The stretch of protein this binder has to hold is mostly one exposed helix, with a greasy stripe down one face and lysines crowded around its edges. The stripe rewards side chains that fill space and shed water, while the lysines reward negative charge. A good binder has to do both at once without putting either kind of chemistry in the wrong place. The target is an HTH merR-type domain-containing protein from Levilactobacillus, and proteins of the MerR family are typically transcription regulators that bind DNA. Nothing here has been tested at the bench: every structure and every outcome below is computed.

Target sequence: MSQYLFLKKDKIRLLSSQLDSLYWLLVSSEGSSSMTTYTTKQVADRLNMSVSQLQYYDQLGIIPDLQRTANGYRQFTAANVTWLTQVKVFIDSGMPLKDIQRLTTLVLAGKRQTAAQQNAIIADHLAHLKHRQAETAAQITFIENFLAEHPTD

The starting binder is a 92-residue minibinder built from three helices. Starting sequence: GPLTLREALVELRRIVRRAQAEIQAFEARDDDDEDIEGAYERLRRAQARAHEELKAVLERLARETDDADIRDFADALLDLVTSIFYGFLAPD

The predicted pose of the binder on its target:
Amino acid sequence: MSQYLFLKKDKIRLLSSQLDSLYWLLVSSEGSSSMTTYTTKQVADRLNMSVSQLQYYDQLGIIPDLQRTANGYRQFTAANVTWLTQVKVFIDSGMPLKDIQRLTTLVLAGKRQTAAQQNAIIADHLAHLKHRQAETAAQITFIENFLAEHPTD
Amino acid sequence: GPLTLREALVELRRIVRRAQAEIQAFEARDDDDEDIEGAYERLRRAQARAHEELKAVLERLARETDDADIRDFADALLDLVTSIFYGFLAPD
């Protein structure tokens, strides 16, 4: 595999996955777009999450303005799905759920008005990711040297 | 006349399918292709073009609709589109 392609592969995979989620929203909005709601199961399947994960995230308050039917079933809007699609990158990259709760609270208080505070939380997470990246690179170098000094032939 | 939601969805789907097809075409290339860097740069330019087209349709929909629910839908999709393409197009 080309070294160049290897470094780009994860960016392409994320883009492809997010375009698929966008396409699903566009198709499922046909005929009644802004009023279409989704079940917990539909959202879980689309975002590759479990129903239990989404219920837990709701209990933590990280899904803003989530509505319920008269019978108590969750109704996810397109806005809920777009939020979850975006925040899943933060979840999958290890942002603490407490920080995601803080982001959700800021968005509810006023997305544009609290943008600086939102950006500070995200920038801190980025710094942690870069630190882990440097640690991983050092670990790879160590293991490469270990293998070079213990050849199987 | 004003852009309807139905007309916007047709255009948005068309743009997204093209963006998806461009990824599929890139991924079908041989890993040993001598011009892989050129192919990747062409992919980036195609995605940047898709981003601008999606943004234009959604901004027009949000501007022209008098339906608050459609405006909220367009605004939510604008946020998602921005996040998707910024994540791919930002410099390494």

On the target, the greasy stripe runs through I12, L15, L19, L22 and L26, with Y23 beside it. K8, K9 and K11 gather at one end, and K111 sits apart near Q86. The binder lays its first and third helices along much of the stripe, while its second helix covers the end near I12 and K8. Each variant below changes one or two binder residues and is compared with the incumbent, the best design so far.

Start on the binder's first helix with R13I. The binder's R13 lies against target residues Y23, L26, V27 and E30, hydrogen-bonds to the backbone of L26 and forms a salt bridge with E30. Is losing that arginine likely to hurt the interaction? No, predicted binding stays about the same, and the incumbent stays. I13 still rests against L26, V27 and E30, but the polar bonds and the contact with Y23 are gone. A plausible reading is that greasy contact with L26 and V27 makes up for the lost charge pairing.

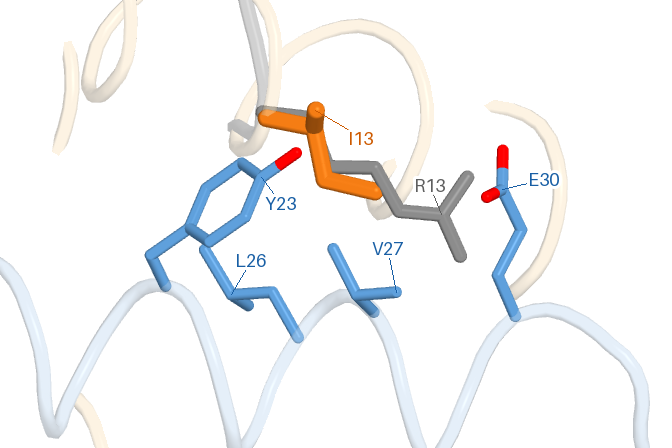
R13I on the binder, with the old side chain in gray, the new one in orange and target residues Y23, L26, V27 and E30 in blue. In every panel, a dashed line is a polar contact in that particular model; the text follows the consensus of the predictions, so the two can differ.

Further along the same helix, E27 only grazes the target's I12. The next mutation, E27W, puts a large aromatic ring there. For predicted binding, is this variant an upgrade or a downgrade? Neither; it is a sideways move, and the incumbent is unchanged. W27 now reaches the target's K9, I12 and R13, and the binder's I23 picks up I12 as well, while the binder's own R13 loses its packing against E30. More contact doesn't always mean a better prediction, perhaps because two of the tryptophan's three new neighbors are charged rather than greasy.

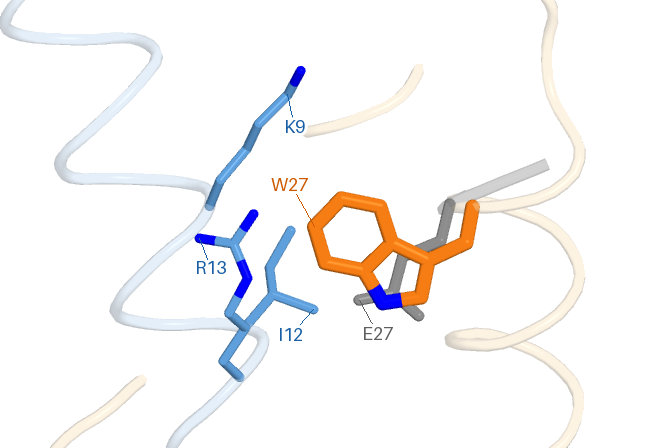
E27W on the binder, beside target residues K9, I12 and R13.

Between those two positions sits Q20, which leans on the target's L19 and hydrogen-bonds to D20. Does Q20R hurt or help the modelled binding? Neither, so the design carried forward stays the same. R20 keeps its place against L19, adds Y23 and turns the hydrogen bond to D20 into a salt bridge. Opposite charges suit each other here, but the glutamine was already satisfying D20, which may be why the swap gains so little.

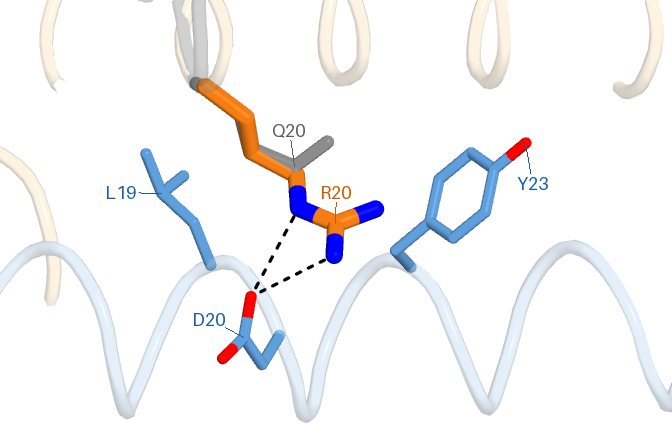
Q20R on the binder, with target residues L19, D20 and Y23.

Now two mutations together, V16E/L77M. V16 is on the first helix, against the target's L22 and Y23. L77 is on the third, only brushing L22, L25, L26 and T82. Is the pair likely to hurt the interaction? Yes, and badly: the variant is predicted to be far worse, and it is dropped. The model no longer settles on a trustworthy pose, so there are no new contacts to interpret. A negative charge facing a greasy patch is the natural suspect, but L77M came along with it and the two can't be separated.

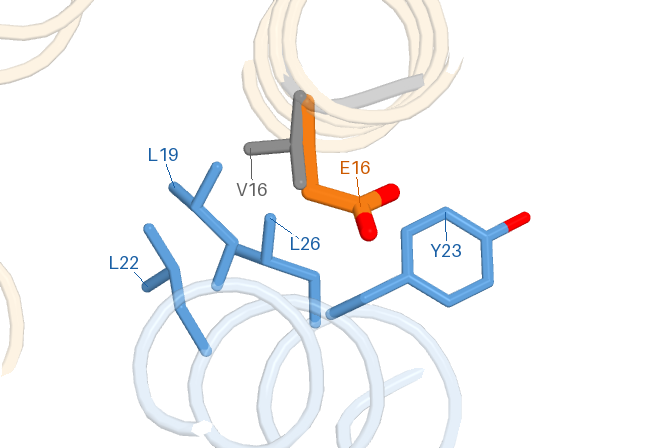
V16E, laid onto the earlier design's pose, near target residues L19, L22, Y23 and L26.

Another pair, Y40E/D92Q, works at the lysine-rich end. Y40, on the second helix, covers the target's Y4, K8 and I12, and D92, at the binder's tail, makes salt bridges with K8 and K11. Upgrade or downgrade? Neither, according to the predictions, and the incumbent holds. E40 keeps only K8, Q92 has no lasting contact, and the binder's E37 lets go of Y4. The new negative charge beside K8 may offset some of what is lost, though the pair doesn't show how much each mutation contributes.

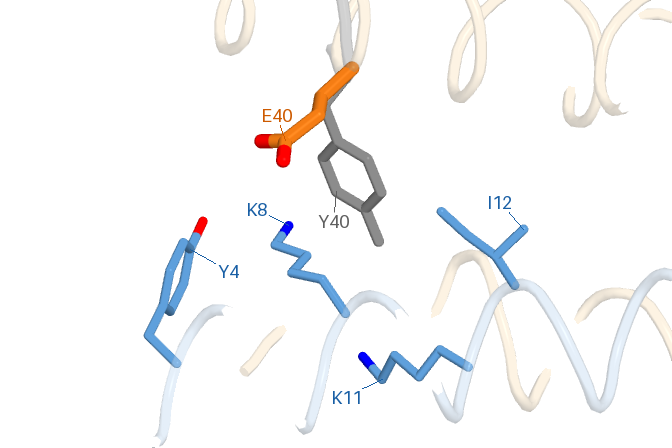
Y40E on the binder, with target residues Y4, K8, K11 and I12.

Near the end of the third helix, F88 sits against the target's K11, I12 and L15, and its backbone hydrogen-bonds to K11. Does trimming the ring away with F88L hurt or help? It helps: the variant is predicted to bind better, and it becomes the new incumbent. L88 itself touches only L15, so the gain isn't explained at that position alone. Elsewhere, E37 forms a salt bridge with K8, L77 reaches L22 and F85 reaches L15, while R13 gives up its packing on E30. One inference is that a smaller side chain lets its neighbors settle more closely.

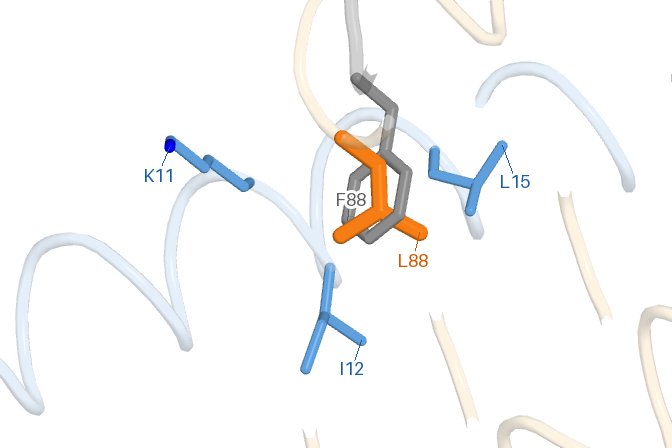
F88L on the binder, with target residues K11, I12 and L15.

Back to V16, still against the target's L22 and Y23, and this time the mutation is V16M. Is it likely to hurt the interaction? No, the prediction is about level, and the F88L design remains the one to beat. M16 is longer and spreads over L19, L22, Y23 and L26, and the binder's Q20 now touches Y23 too. Against that, the backbone of D79 loses its hydrogen bond to Q86. A longer greasy side chain suits this patch, but the lost bond may cancel the benefit.

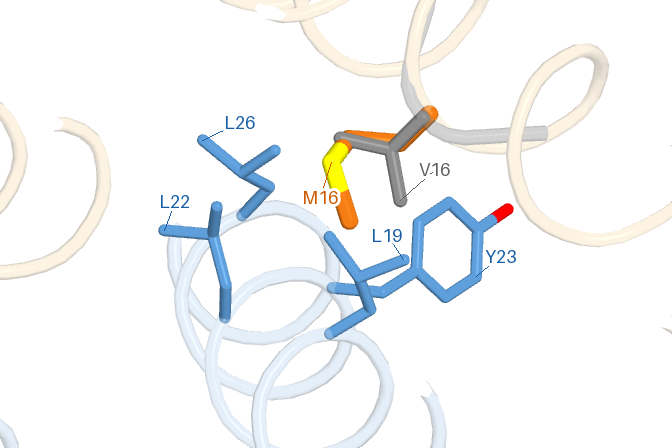
V16M on the binder, surrounded by target residues L19, L22, Y23 and L26.

One helical turn earlier, L12 rests against the target's L26. L12W replaces it with a much bulkier side chain that is still largely greasy. Is the variant an upgrade or a downgrade? A downgrade, and a large one by prediction, so the incumbent survives. No reliable pose comes back, which leaves no contacts to compare. Size is the likeliest problem, since the indole needs far more room than leucine does.

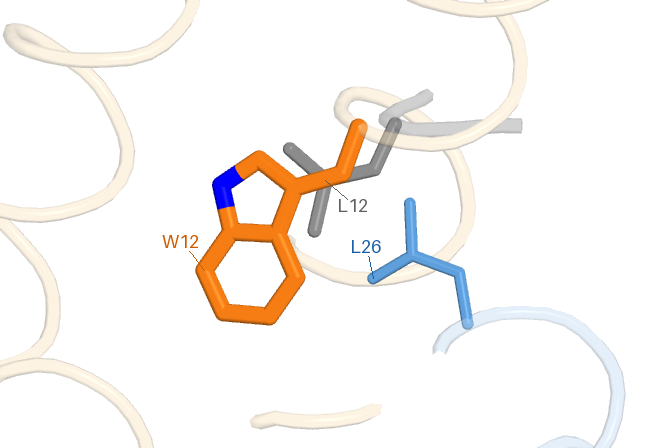
L12W on the binder, next to target residue L26.

On the third helix, D79 does two jobs: its backbone hydrogen-bonds to the target's Q86, and its side chain forms a salt bridge with K111. Does D79G hurt or help the predicted binding? It hurts, plainly, and isn't kept. G79 only grazes Q86, and the neighboring L77 loses L22 and L25. Glycine has no charge to offer K111, which probably accounts for part of the drop.

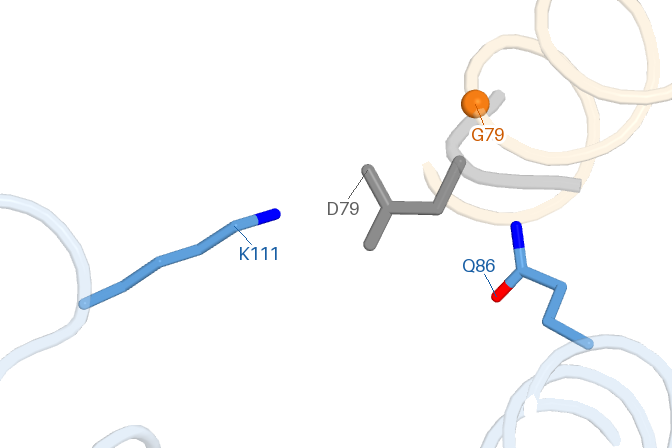
D79G on the binder, with target residues Q86 and K111.

Next door, L80 sits against the target's L22, T82 and T85. Would the larger, aromatic side chain of L80F hurt the interaction? Probably not; the prediction barely moves, and the incumbent stays put. F80 keeps all three contacts and adds Q86. V16 gains L19, I23 gains I12 and D69 gains M35, but L77 loses L25, I84 loses L19 and D79's backbone loses Q86. The ring seems to fit, with gains and losses roughly balancing.

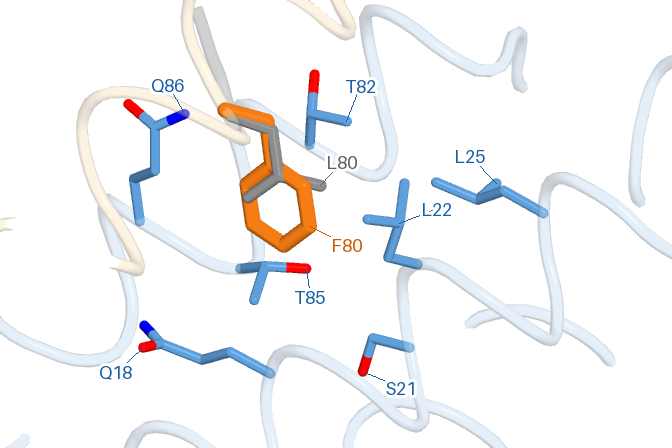
L80F on the binder, with target residues Q18, S21, L22, L25, T82, T85 and Q86.

What if that ring is combined with the arginine seen earlier, as Q20R/L80F? In the incumbent, Q20 hydrogen-bonds to the target's D20, and L80 still covers L22, T82 and T85. Upgrade or downgrade? Again a predicted sideways move, with nothing carried forward. R20 pairs with D20 and touches L19 and Y23, while F80 adds Q18 and Q86. The same two losses return, L77 from L25 and D79's backbone from Q86, and they may offset the new contacts.

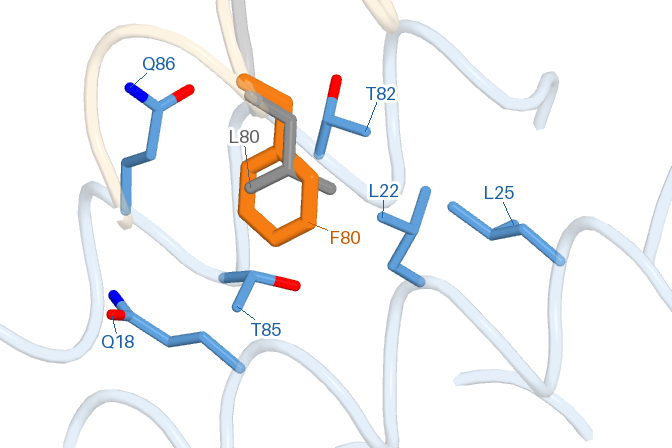
L80F from the Q20R/L80F variant, with target residues Q18, L22, L25, T82, T85 and Q86.

The arginine can also be paired with the methionine, as V16M/Q20R. V16 touches the target's L22 and Y23, and Q20 hydrogen-bonds to D20. Does the pair hurt or help? It helps: predicted binding improves, and this variant takes over as the incumbent. M16 covers L19, L22, Y23 and L26, R20 forms a salt bridge with D20 and lies against Y23, and I84 gains L15, even though D79's backbone loses Q86. Neither mutation moved the prediction much in its own earlier test, so the gain is best credited to the pair. Perhaps greasy reach and matched charge complement each other around Y23.

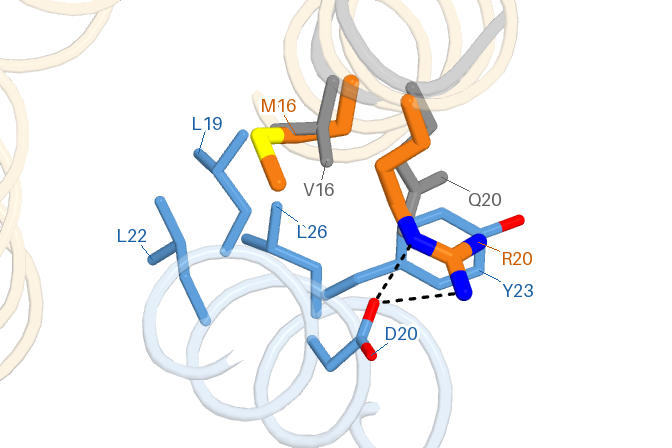
V16M/Q20R on the binder, with target residues L19, D20, L22, Y23 and L26.

F26, near the end of the first helix, makes only slight contact with the target's I12, and A90, in the tail, touches nothing steadily. Is F26M/A90K likely to hurt the interaction? Yes, severely, according to the prediction, so the incumbent stands. The pose is lost, and the incumbent's few contacts at these positions don't explain so steep a fall. Adding positive charge near a lysine-rich surface is one possible cause, but F26M can't be ruled out.

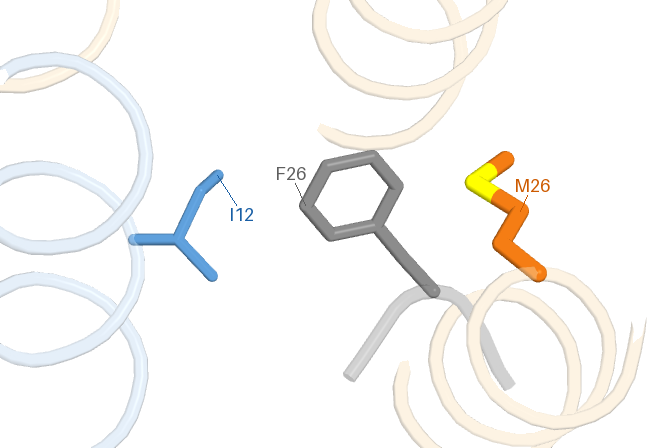
F26M, laid onto the earlier design's pose, near target residue I12.

At the other end of that helix, L5 rests on the target's S33, while Q47, on the second helix, rests on L15. Is L5F/Q47I an upgrade or a downgrade? A downgrade by prediction, and it goes no further. Strikingly, F5 still touches S33 and I47 still touches L15; the only recorded loss is I23's contact with S16. These contacts don't account for the result, and the two mutations can't be told apart.

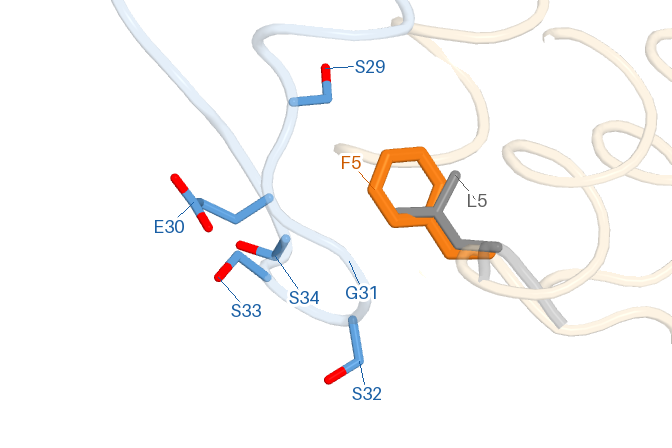
L5F on the binder, with target residues S29, E30, G31, S32, S33 and S34.

R20 now holds its salt bridge with the target's D20 and lies against Y23, while A76, on the third helix, sits on A79. Does R20M/A76L hurt or help? It hurts the predicted binding, and the incumbent keeps its place. M20 touches L19 and Y23 but can't pair with D20. L76 spreads over A78, A79 and T82, yet M16 loses L26, F73 loses A78 and L77 loses L22, despite D79 and I84 gaining Q86 and L22. The lost charge pair is a reasonable suspect, though the bulkier L76 may share the blame.

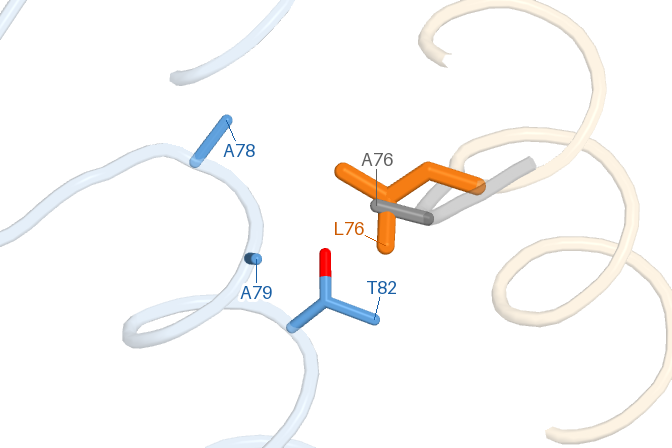
A76L on the binder, with target residues A78, A79 and T82.

G87, beside L88 on the third helix, just grazes the target's K11. Is G87D, which places a negative charge near that lysine, likely to hurt the interaction? Yes, and the predicted drop is large, so the incumbent is kept. D87 makes no more of K11 than glycine did. I84 and L88 both lose L15, with I84 gaining L22 instead. That shift looks too modest to explain the size of the fall, so the cause stays open.

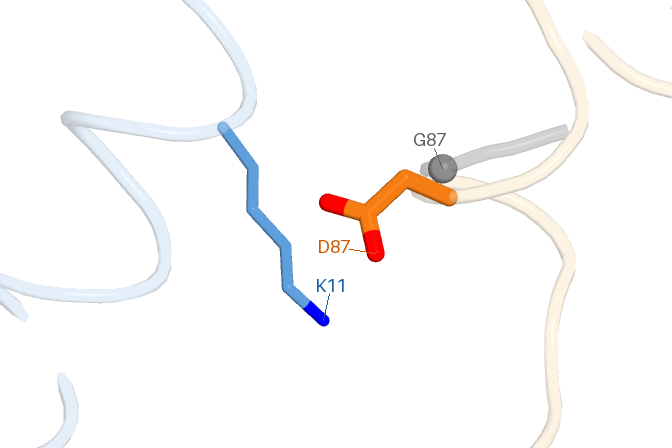
G87D on the binder, near target residue K11.

The best design overall is therefore the starting binder with V16M, Q20R and F88L, and it is predicted to be far better than where it began. Final sequence: GPLTLREALVELRRIMRRARAEIQAFEARDDDDEDIEGAYERLRRAQARAHEELKAVLERLARETDDADIRDFADALLDLVTSIFYGLLAPD

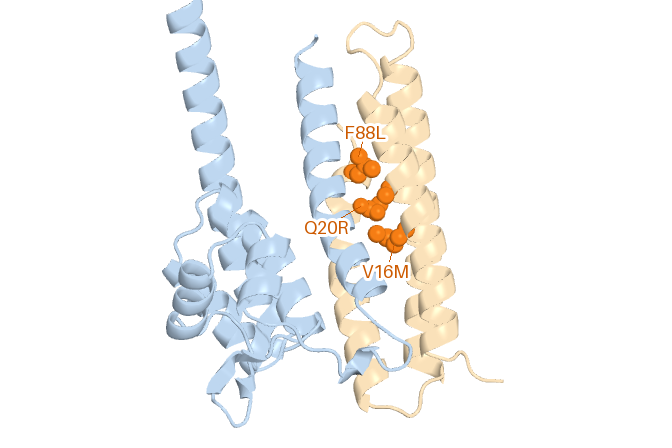
The whole final complex, with the target in pale blue, the binder in pale orange and the side chains changed from the start shown as orange spheres.

So what does this target want from a binder? Along the greasy stripe, the predictions favor side chains that are greasy and the right size. Leucine at 12 is much preferred to tryptophan, and leucine at 88 to phenylalanine, while 80 accepts either leucine or phenylalanine. Position 16 takes valine or methionine, with methionine favored alongside R20. The one variant with glutamate there fails badly, though it also carried L77M.

Around the stripe, charge should match its partner. D79 facing K111 is worth keeping, and in the final model E37 pairs with K8, D31 with K9 and D92 with K11. Arginine at 20 answers the target's D20, but its benefit appears only together with M16. Not every polar contact is essential, since R13I comes out even, as does the pair Y40E/D92Q.

Some positions call for caution without a clear reason. G87 is best left as glycine, even with a lysine nearby, and the pairs F26M/A90K and L5F/Q47I are best avoided, although neither shows which mutation does the damage. Extra contact isn't enough by itself either: E27W touches more of the target and gains nothing. The predictions favor a snug greasy core with matched charges at its rim, and they penalize several changes that look harmless from contacts alone.